# Substitutions in a nanobody against a 3-hydroxyacyl-ACP dehydratase

The target is 3-hydroxyacyl-ACP dehydratase from *Fulvivirga*.

Target sequence: MSMLKGNLYTLGKVVQPEVGHYMVNVSLNVDHDIFKGHFPQQPVLPGVCLLEILKEIISQETGKSWFMSEGVNIKYVKLVDPTKDAQLKFDILTKEVPKGLAATASTFLDNGEVNFKFKGLFELK

Starting nanobody, numbered sequentially along the chain: QVQLVESGGGLVQPGGSLRLSCAASGFTISTNNMGWYRQAPGKQRELVARFLSTGDALYADSVKGRFTISGDNAKNTVYLQMNSLKPEDTAVYYCNALILTKSSSPDDGDYWGQGTQVTVSS

Predicted structure:
């Protein structure tokens, strides 16, 4: 399974204000083939990519391999056009629970608008 | 209990300045995302500025260079300094907190103050 990190996007410095709370800037590769082949008139970051980016950040910061076992609430508030909004700020809160790792997250566009909200559960592979 | 209380609104002439305050209780602004929104009569509520816990400030295009959002962690208060005010800035201004919780949906984690009226008129 191919990793999106270093291909579709790069991460800035991860800031951890409290244990299990992560904030990081995600820079999209606007030249990535996914934007050239699928939506030439209207490039859009697929929502599944946001989920995969979230999982990759959590896996990096915990040092563990996770899969999303439950999407309690997933909301795509605004479409991301990488030619206009190439920077996404992820704010992620995690807590260990018996089944694995509970996570909530919001992402912000450069103008401060929320584009994506997530609440769900990750379990170890 | 989360509460947000805005203050500092009022009547001001074009070109004037106002400073809005949002006193927060029930959570710590230093680890949460704060924002200012506004709603003019007959329009949808719109984002004005957002203050992230990293200290990053993000602005709507319509206010860049004129408005400054900041936080005072010791007072648990977020400010919006509004300079070079225009009649188009007339609106009710709302403080917003996006607090991540593990017990409810992300939509239920949005908190809003009562609003403070800003009127820019000659």
């Amino acid at each position: 399974m191919s990793m999106l990190k270093g291909n579709l996007y790069t991460l800035g410095k991860v800031v951890q204000p409290e244990v299990g709370h992560y904030m990081v800037n995600v820079s999209l590769n606007v030249d990535h083939d996914i934007f050239k082949g699928h939506f030439p008139q209207q490039p859009v970051l697929p929502g599944v990519c946001l989920l995969e980016i979230l999982k990759e950040i959590i896996s990096q910061e915990t040092g563990k391999s996770w899969f999303m076992s439950e999407g309690v609430n997933i909301k795509y508030v605004k479409l991301v056009d990488p030619t206009k909004d190439a920077q996404l700020k992820f704010d992620i809160l995690t807590k260990e629970v018996p089944k694995g790792l509970a996570a909530t997250a919001s992402t912000f566009l450069d103008n401060g608008e929320v584009n994506f909200k997530f609440k769900g559960l990750f379990e170890l592979k | 209990q989360v509460q947000l209380v805005e203050s500092g609104g009022g009547l001001v002439q074009p070109g004037g300045s106002l400073r809005l305050s949002c006193a927060a209780s029930g959570f710590t602004i230093s680890t949460n995302n704060m924002g200012w929104y506004r709603q003019a009569p007959g329009k949808q509520r719109e984002l004005v500025a957002r203050f992230l816990s990293t200290g990053d400030a993000l602005y709507a295009d319509s206010v860049k260079g004129r408005f400054t959002i900041s936080g005072d962690n010791a007072k648990n208060t977020v400010y919006l300094q509004m300079n070079s005010l225009k009649p188009e800035d007339t609106a009710v201004y709302y403080c917003n907190a996006l607090i991540l919780t593990k017990s409810s949906s992300p939509d239920d984690g949005d908190y809003w103050g009562q609003g403070t009226q800003v009127t820019v008129s000659s």

Every structure and binding effect described here is computed, not measured.

## 1. G109→D

With G109→D in the nanobody's CDR3 loop, predicted affinity rises. Glycine has no steady contact with the target, whereas aspartate forms a salt bridge with target K119. That charge pairing probably explains the gain, even though binder K102 now lies near another positive charge, target K95. This variant becomes the running best.

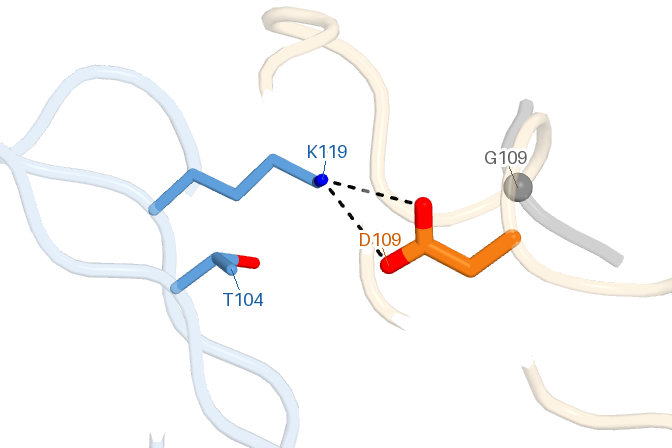
G109→D beside target T104 and K119, with the old side chain gray, the new one orange and target residues blue. These views use one predicted model apiece and draw its polar contacts as dashes; the text follows the consensus of the predictions, so the two can differ.

## 2. L58→M

The CDR2 substitution L58→M leaves predicted affinity about the same. Methionine rests against target K89, D110 and G112, just as leucine does. Two hydrophobic side chains of similar size seem to serve equally well here, and the running best keeps leucine.

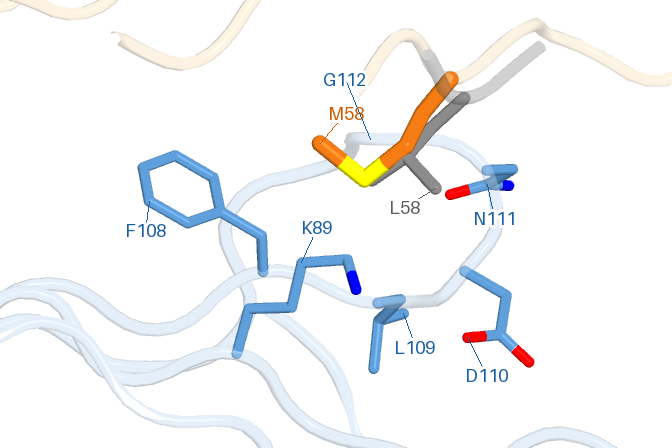
L58→M with target K89, D110, G112 and their neighbors.

## 3. T31→Y and S104→N

Together, T31→Y in CDR1 and S104→N in CDR3 are strongly disfavored by the calculation. In the running best, binder T31 only grazes target P17, E18 and H21, and binder S104 lies loosely by target V72, N73 and K119. The variant cannot be placed reliably on the target and is dropped. Such faint original contacts neither explain the loss nor show which substitution causes it.

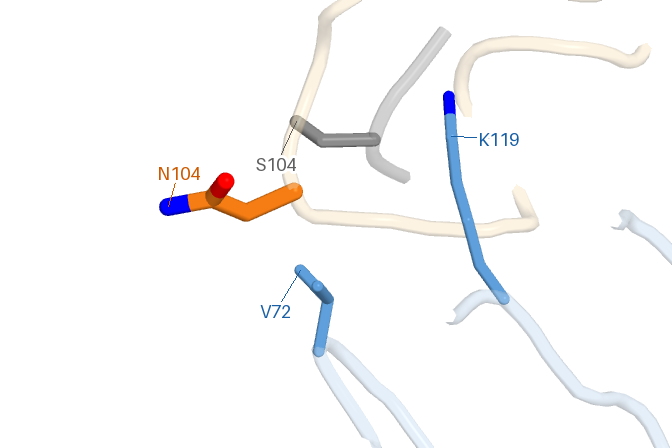
S104→N near target V72 and K119.

## 4. S105→M

Predicted affinity holds roughly steady with S105→M in CDR3. Serine brushes target N73 and K119, while the methionine residue makes a backbone hydrogen bond to K119. The larger side chain finds no packing of its own, which may be why it adds little. Serine stays.

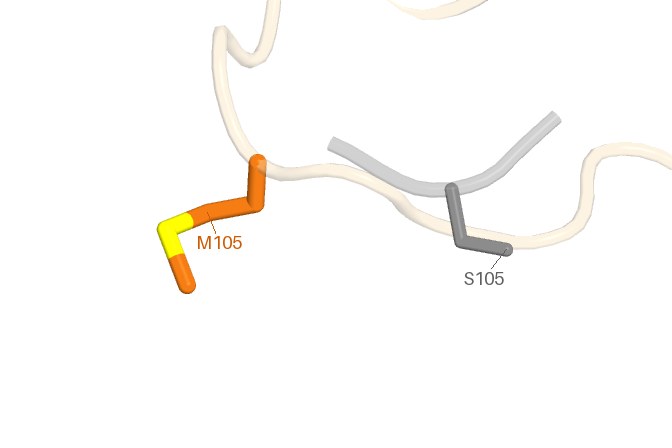
S105→M, with the old binder laid onto the new pose.

## 5. L52→Y

This step makes L52→Y in CDR2, and predicted affinity falls. Tyrosine keeps leucine's contacts with target K89 and F108 and also reaches M23. However, binder R50 loses its packing against target G112, and binder L58 parts from target D110. The bulkier ring may gain its contact at its neighbors' expense, so leucine is retained.

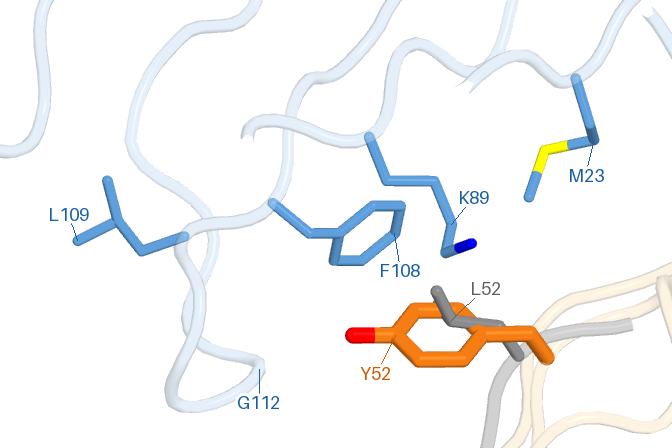
L52→Y among target residues including M23, K89 and F108.

## 6. L52→E and L58→T

When CDR2 takes both L52→E and L58→T, predicted affinity falls sharply. Between them, the leucines cover target K89, F108, D110 and G112; without them, no dependable binding arrangement emerges. Trading hydrophobic packing for a charged group and a short polar one is a plausible cause, though the two effects cannot be separated. Neither is kept.

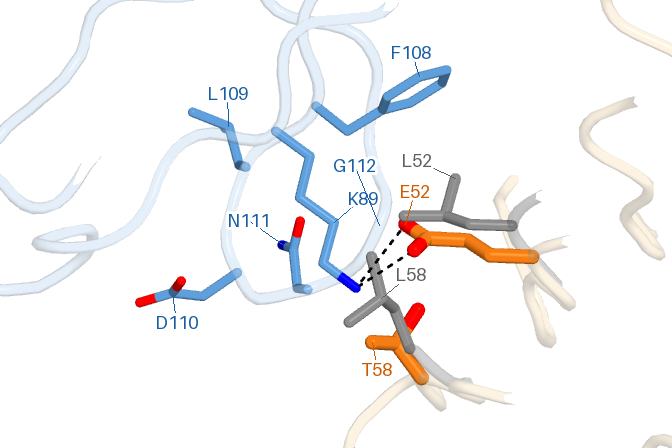
L52→E and L58→T facing target K89, F108, D110 and G112.

## 7. R50→Q

The calculation strongly disfavors R50→Q in CDR2. Arginine lies against target F108 and G112 and hydrogen-bonds to the G112 backbone. With glutamine, the modelled complex is too uncertain to interpret. The shorter, neutral side chain probably cannot both cover the ring and reach the backbone, and R50 stays.

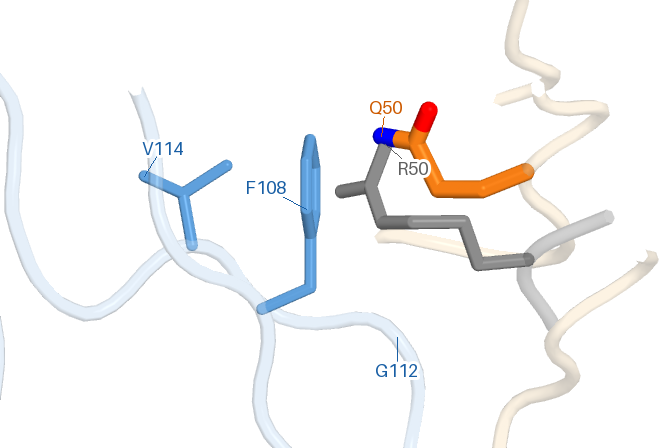
R50→Q next to target F108, G112 and V114.

## 8. D56→W

D56→W in CDR2 makes no clear difference to predicted affinity. Tryptophan preserves aspartate's contact with target K89 and adds V24. Binder L52 and T54 pick up target M23 and V15 respectively, while binder L100 loses target I92. Added contacts evidently need not improve a prediction, and the running best is unchanged.

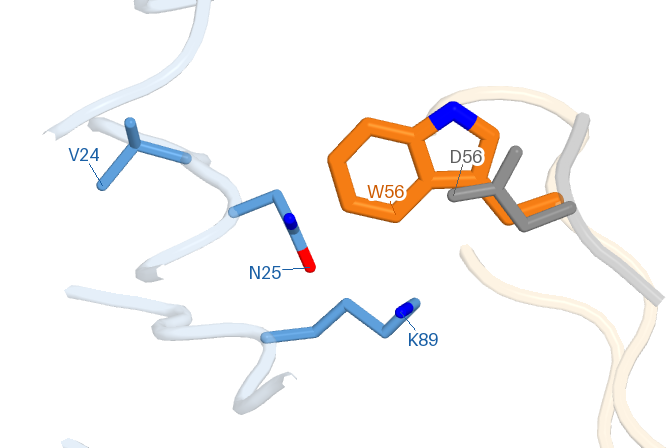
D56→W alongside target V24, N25 and K89.

## 9. R50→H and S105→I

Pairing R50→H in CDR2 with S105→I in CDR3 brings a steep fall in predicted affinity. The variant has no trustworthy placement and is set aside. Binder S105 is peripheral and tolerates methionine, whereas R50 holds target F108 and G112 and does not tolerate glutamine. Losing arginine is therefore the likelier cause, although this step does not isolate it.

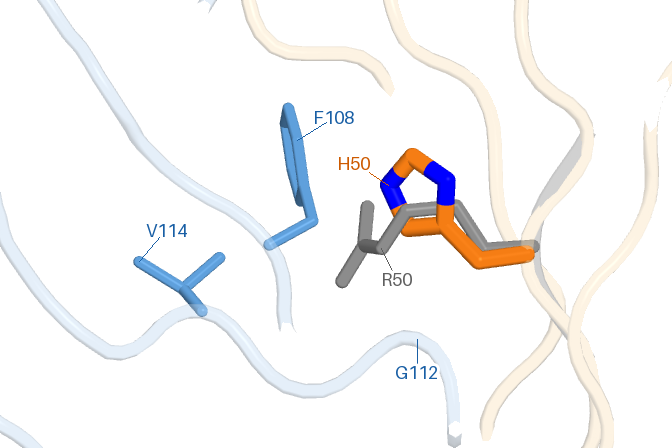
R50→H by target F108, G112 and V114, with the variant laid onto the earlier design's pose.

## 10. T31→M and N33→Q

The CDR1 pair T31→M and N33→Q is heavily disfavored by the calculation. Binder T31 has little contact to lose, but N33 hydrogen-bonds to target D91 and sits against F108. Glutamine carries the same amide one carbon farther out, which could spoil that geometry. With two changes and no reliable model of the complex, this remains a guess. Both are discarded.

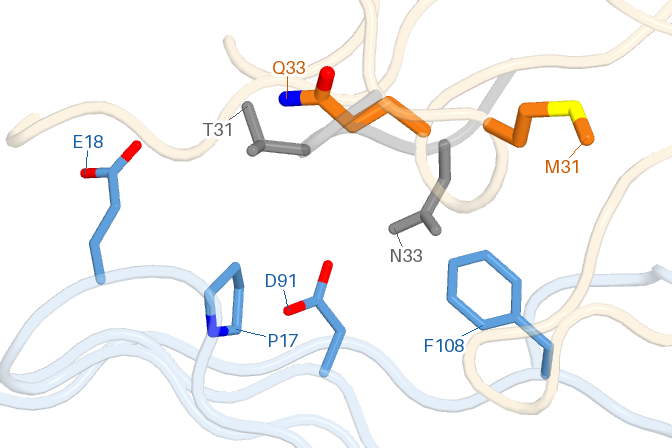
T31→M and N33→Q near target P17, E18, D91 and F108, with the variant laid onto the earlier design's pose.

## 11. T54→Y and K102→L

Combining T54→Y in CDR2 with K102→L in CDR3 is favored by the calculation. Threonine touches target M23; tyrosine instead meets P17 and H21 and hydrogen-bonds to E18. Binder K102 places a positive charge beside target K95, whereas leucine settles across target L93 to K95 and A102 to T104.

Relieving repulsion while covering these strands is a plausible benefit, but the tyrosine may contribute too. Although binder S103 loses a backbone hydrogen bond to target K119, both substitutions enter the running best.

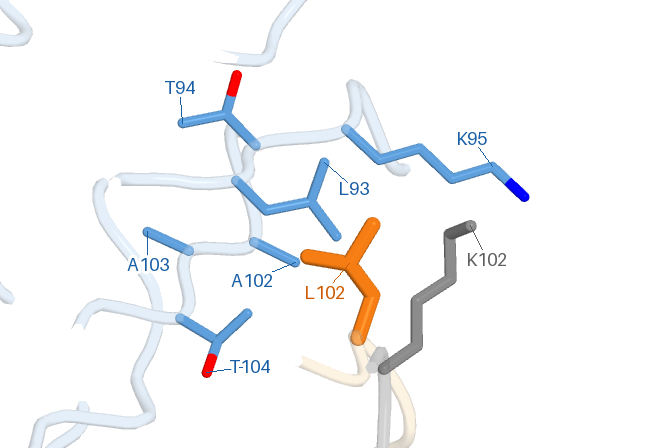
K102→L against target L93 to K95 and A102 to T104.

## 12. N33→R

With N33→R in CDR1, predicted affinity falls a long way. Arginine touches target L93 but gives up asparagine's hydrogen bond to D91 and its contact with F108. Binder L52 also loses target F108, and binder L102 loses target A103 and T104. One might expect a salt bridge to target D91, but none appears, perhaps because arginine is too long. Asparagine stays.

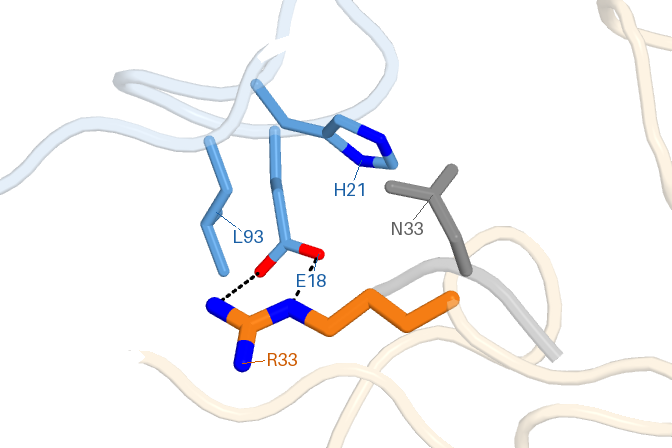
N33→R with target E18, H21 and L93, the old binder laid onto the new pose.

## 13. N33→R and R50→H

This step joins N33→R in CDR1 to R50→H in CDR2, and the calculation strongly disfavors it. Binder R33 touches target F108 this time but still lacks the D91 hydrogen bond. Histidine only skims target G112, losing the backbone bond and the F108 contact. Binder L47, L52 and L58 also let go of target E113, F108 and D110 respectively, suggesting that the whole patch loosens. The pair is not kept.

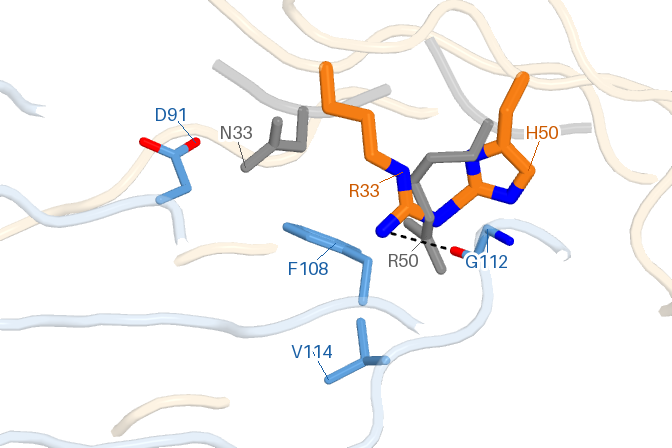
N33→R and R50→H around target D91, F108, G112 and V114.

## 14. L100→R and D110→W

After L100→R and D110→W in CDR3, predicted affinity falls steeply. In the running best, binder L100 nestles against target D91, L93 and A105, and binder D110 forms a salt bridge with target K117. The variant finds no convincing position. Putting a charge into a packed site or removing the ion pair could each be responsible, and both original residues remain.

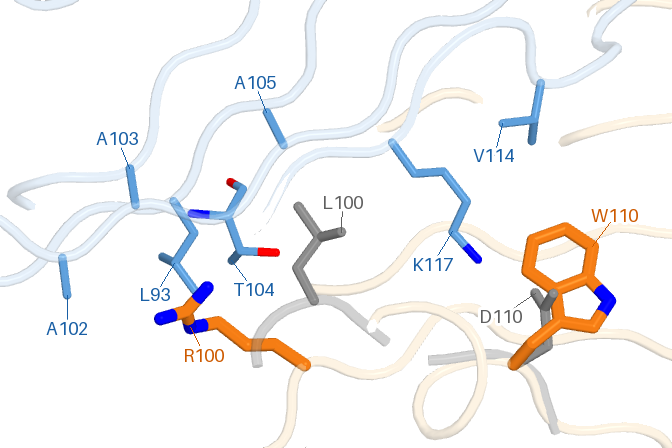
L100→R and D110→W near target L93, A105 and K117, with the variant laid onto the earlier design's pose.

## 15. Y54→R and P106→F

With Y54→R in CDR2 and P106→F in CDR3, predicted affinity rises. Arginine surrenders tyrosine's contacts with target P17, E18 and H21 and only grazes V15. Proline scarcely reaches target N73, but phenylalanine spreads over N73, K75, K117, F118 and K119. Lysines have long hydrocarbon stems, so even a charged patch can suit an aromatic ring.

Binder S103 and S104 gain backbone hydrogen bonds to target K119 and N73 respectively, while binder T101 loses a hydrogen bond to target K119 and binder L102 loses target T104. The contacts point toward phenylalanine as the source of the gain, but neither substitution is tested alone. Both are carried forward.

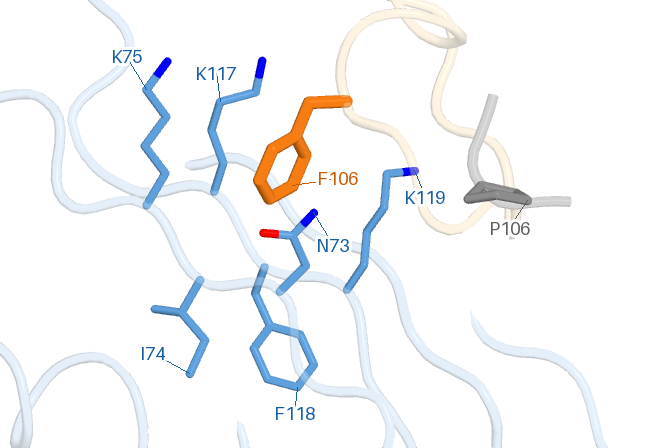
P106→F among target N73, K75 and K117 to K119, with the old binder laid onto the new pose.

## 16. L58→T and F106→Y

L58→T in CDR2, together with F106→Y in CDR3, is strongly disfavored by the calculation. Threonine trades target K89, D110 and G112 for N111, and tyrosine retains only N73 from phenylalanine's patch. Binder L100 gains target A105, and binder T101 regains its hydrogen bond to target K119, but these do not compensate. Threonine may be too short, or tyrosine's hydroxyl hard to accommodate. Neither is adopted.

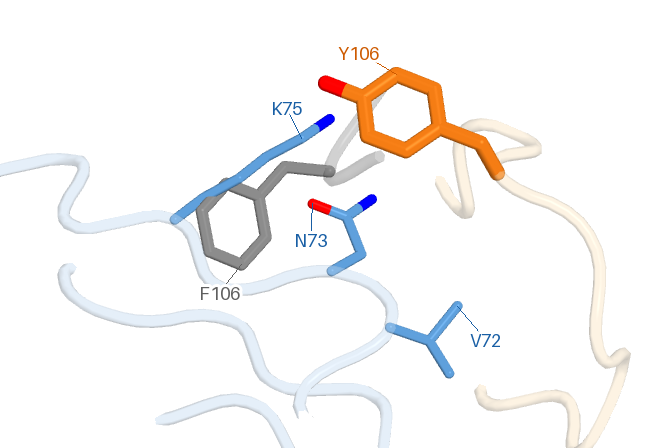
F106→Y by target V72, N73 and K75, with the old binder laid onto the new pose.

## The best design and what the predictions favor

The overall best is the design from step 15. It differs from the start by T54→R, K102→L, P106→F and G109→D, and its predicted affinity is far higher, with a confidently modelled interface.

Final sequence: QVQLVESGGGLVQPGGSLRLSCAASGFTISTNNMGWYRQAPGKQRELVARFLSRGDALYADSVKGRFTISGDNAKNTVYLQMNSLKPEDTAVYYCNALILTLSSSFDDDDYWGQGTQVTVSS

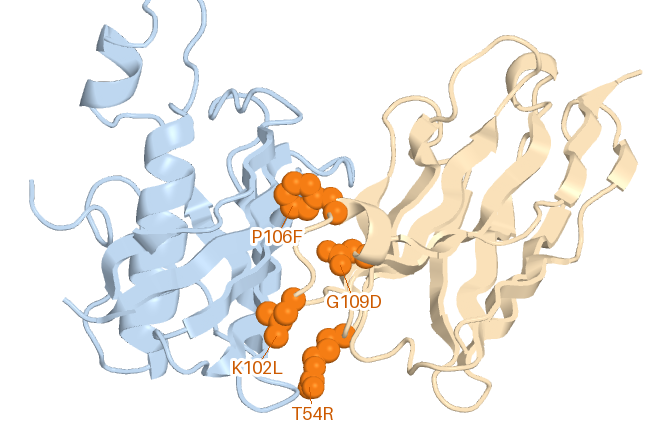
The whole final complex, with the target pale blue, the binder pale orange and side chains that differ from the start as orange spheres.

Around target F108, the predictions favor a close fit: a short amide at binder position 33 to hydrogen-bond with target D91, arginine at 50 to reach the target G112 backbone, and medium hydrophobic side chains at 52 and 58. Binder L47 and L98 complete this patch.

Along the target's strands, they favor a CDR3 with leucines at 100 and 102, phenylalanine at 106, and backbone hydrogen bonds from 101, 103 and 104. Binder aspartates 109 and 110 pair with target K119 and K117 respectively. Of these CDR3 choices, only D109 is tested alone.

The tested single changes at binder 56 and 105 bring no predicted gain, and the preference at 54 is unresolved. The predictions argue against replacing binder R50, lengthening N33 or enlarging L52 to tyrosine. Less directly, they discourage polar or charged replacements for the interface leucines, including a positive charge beside target K95.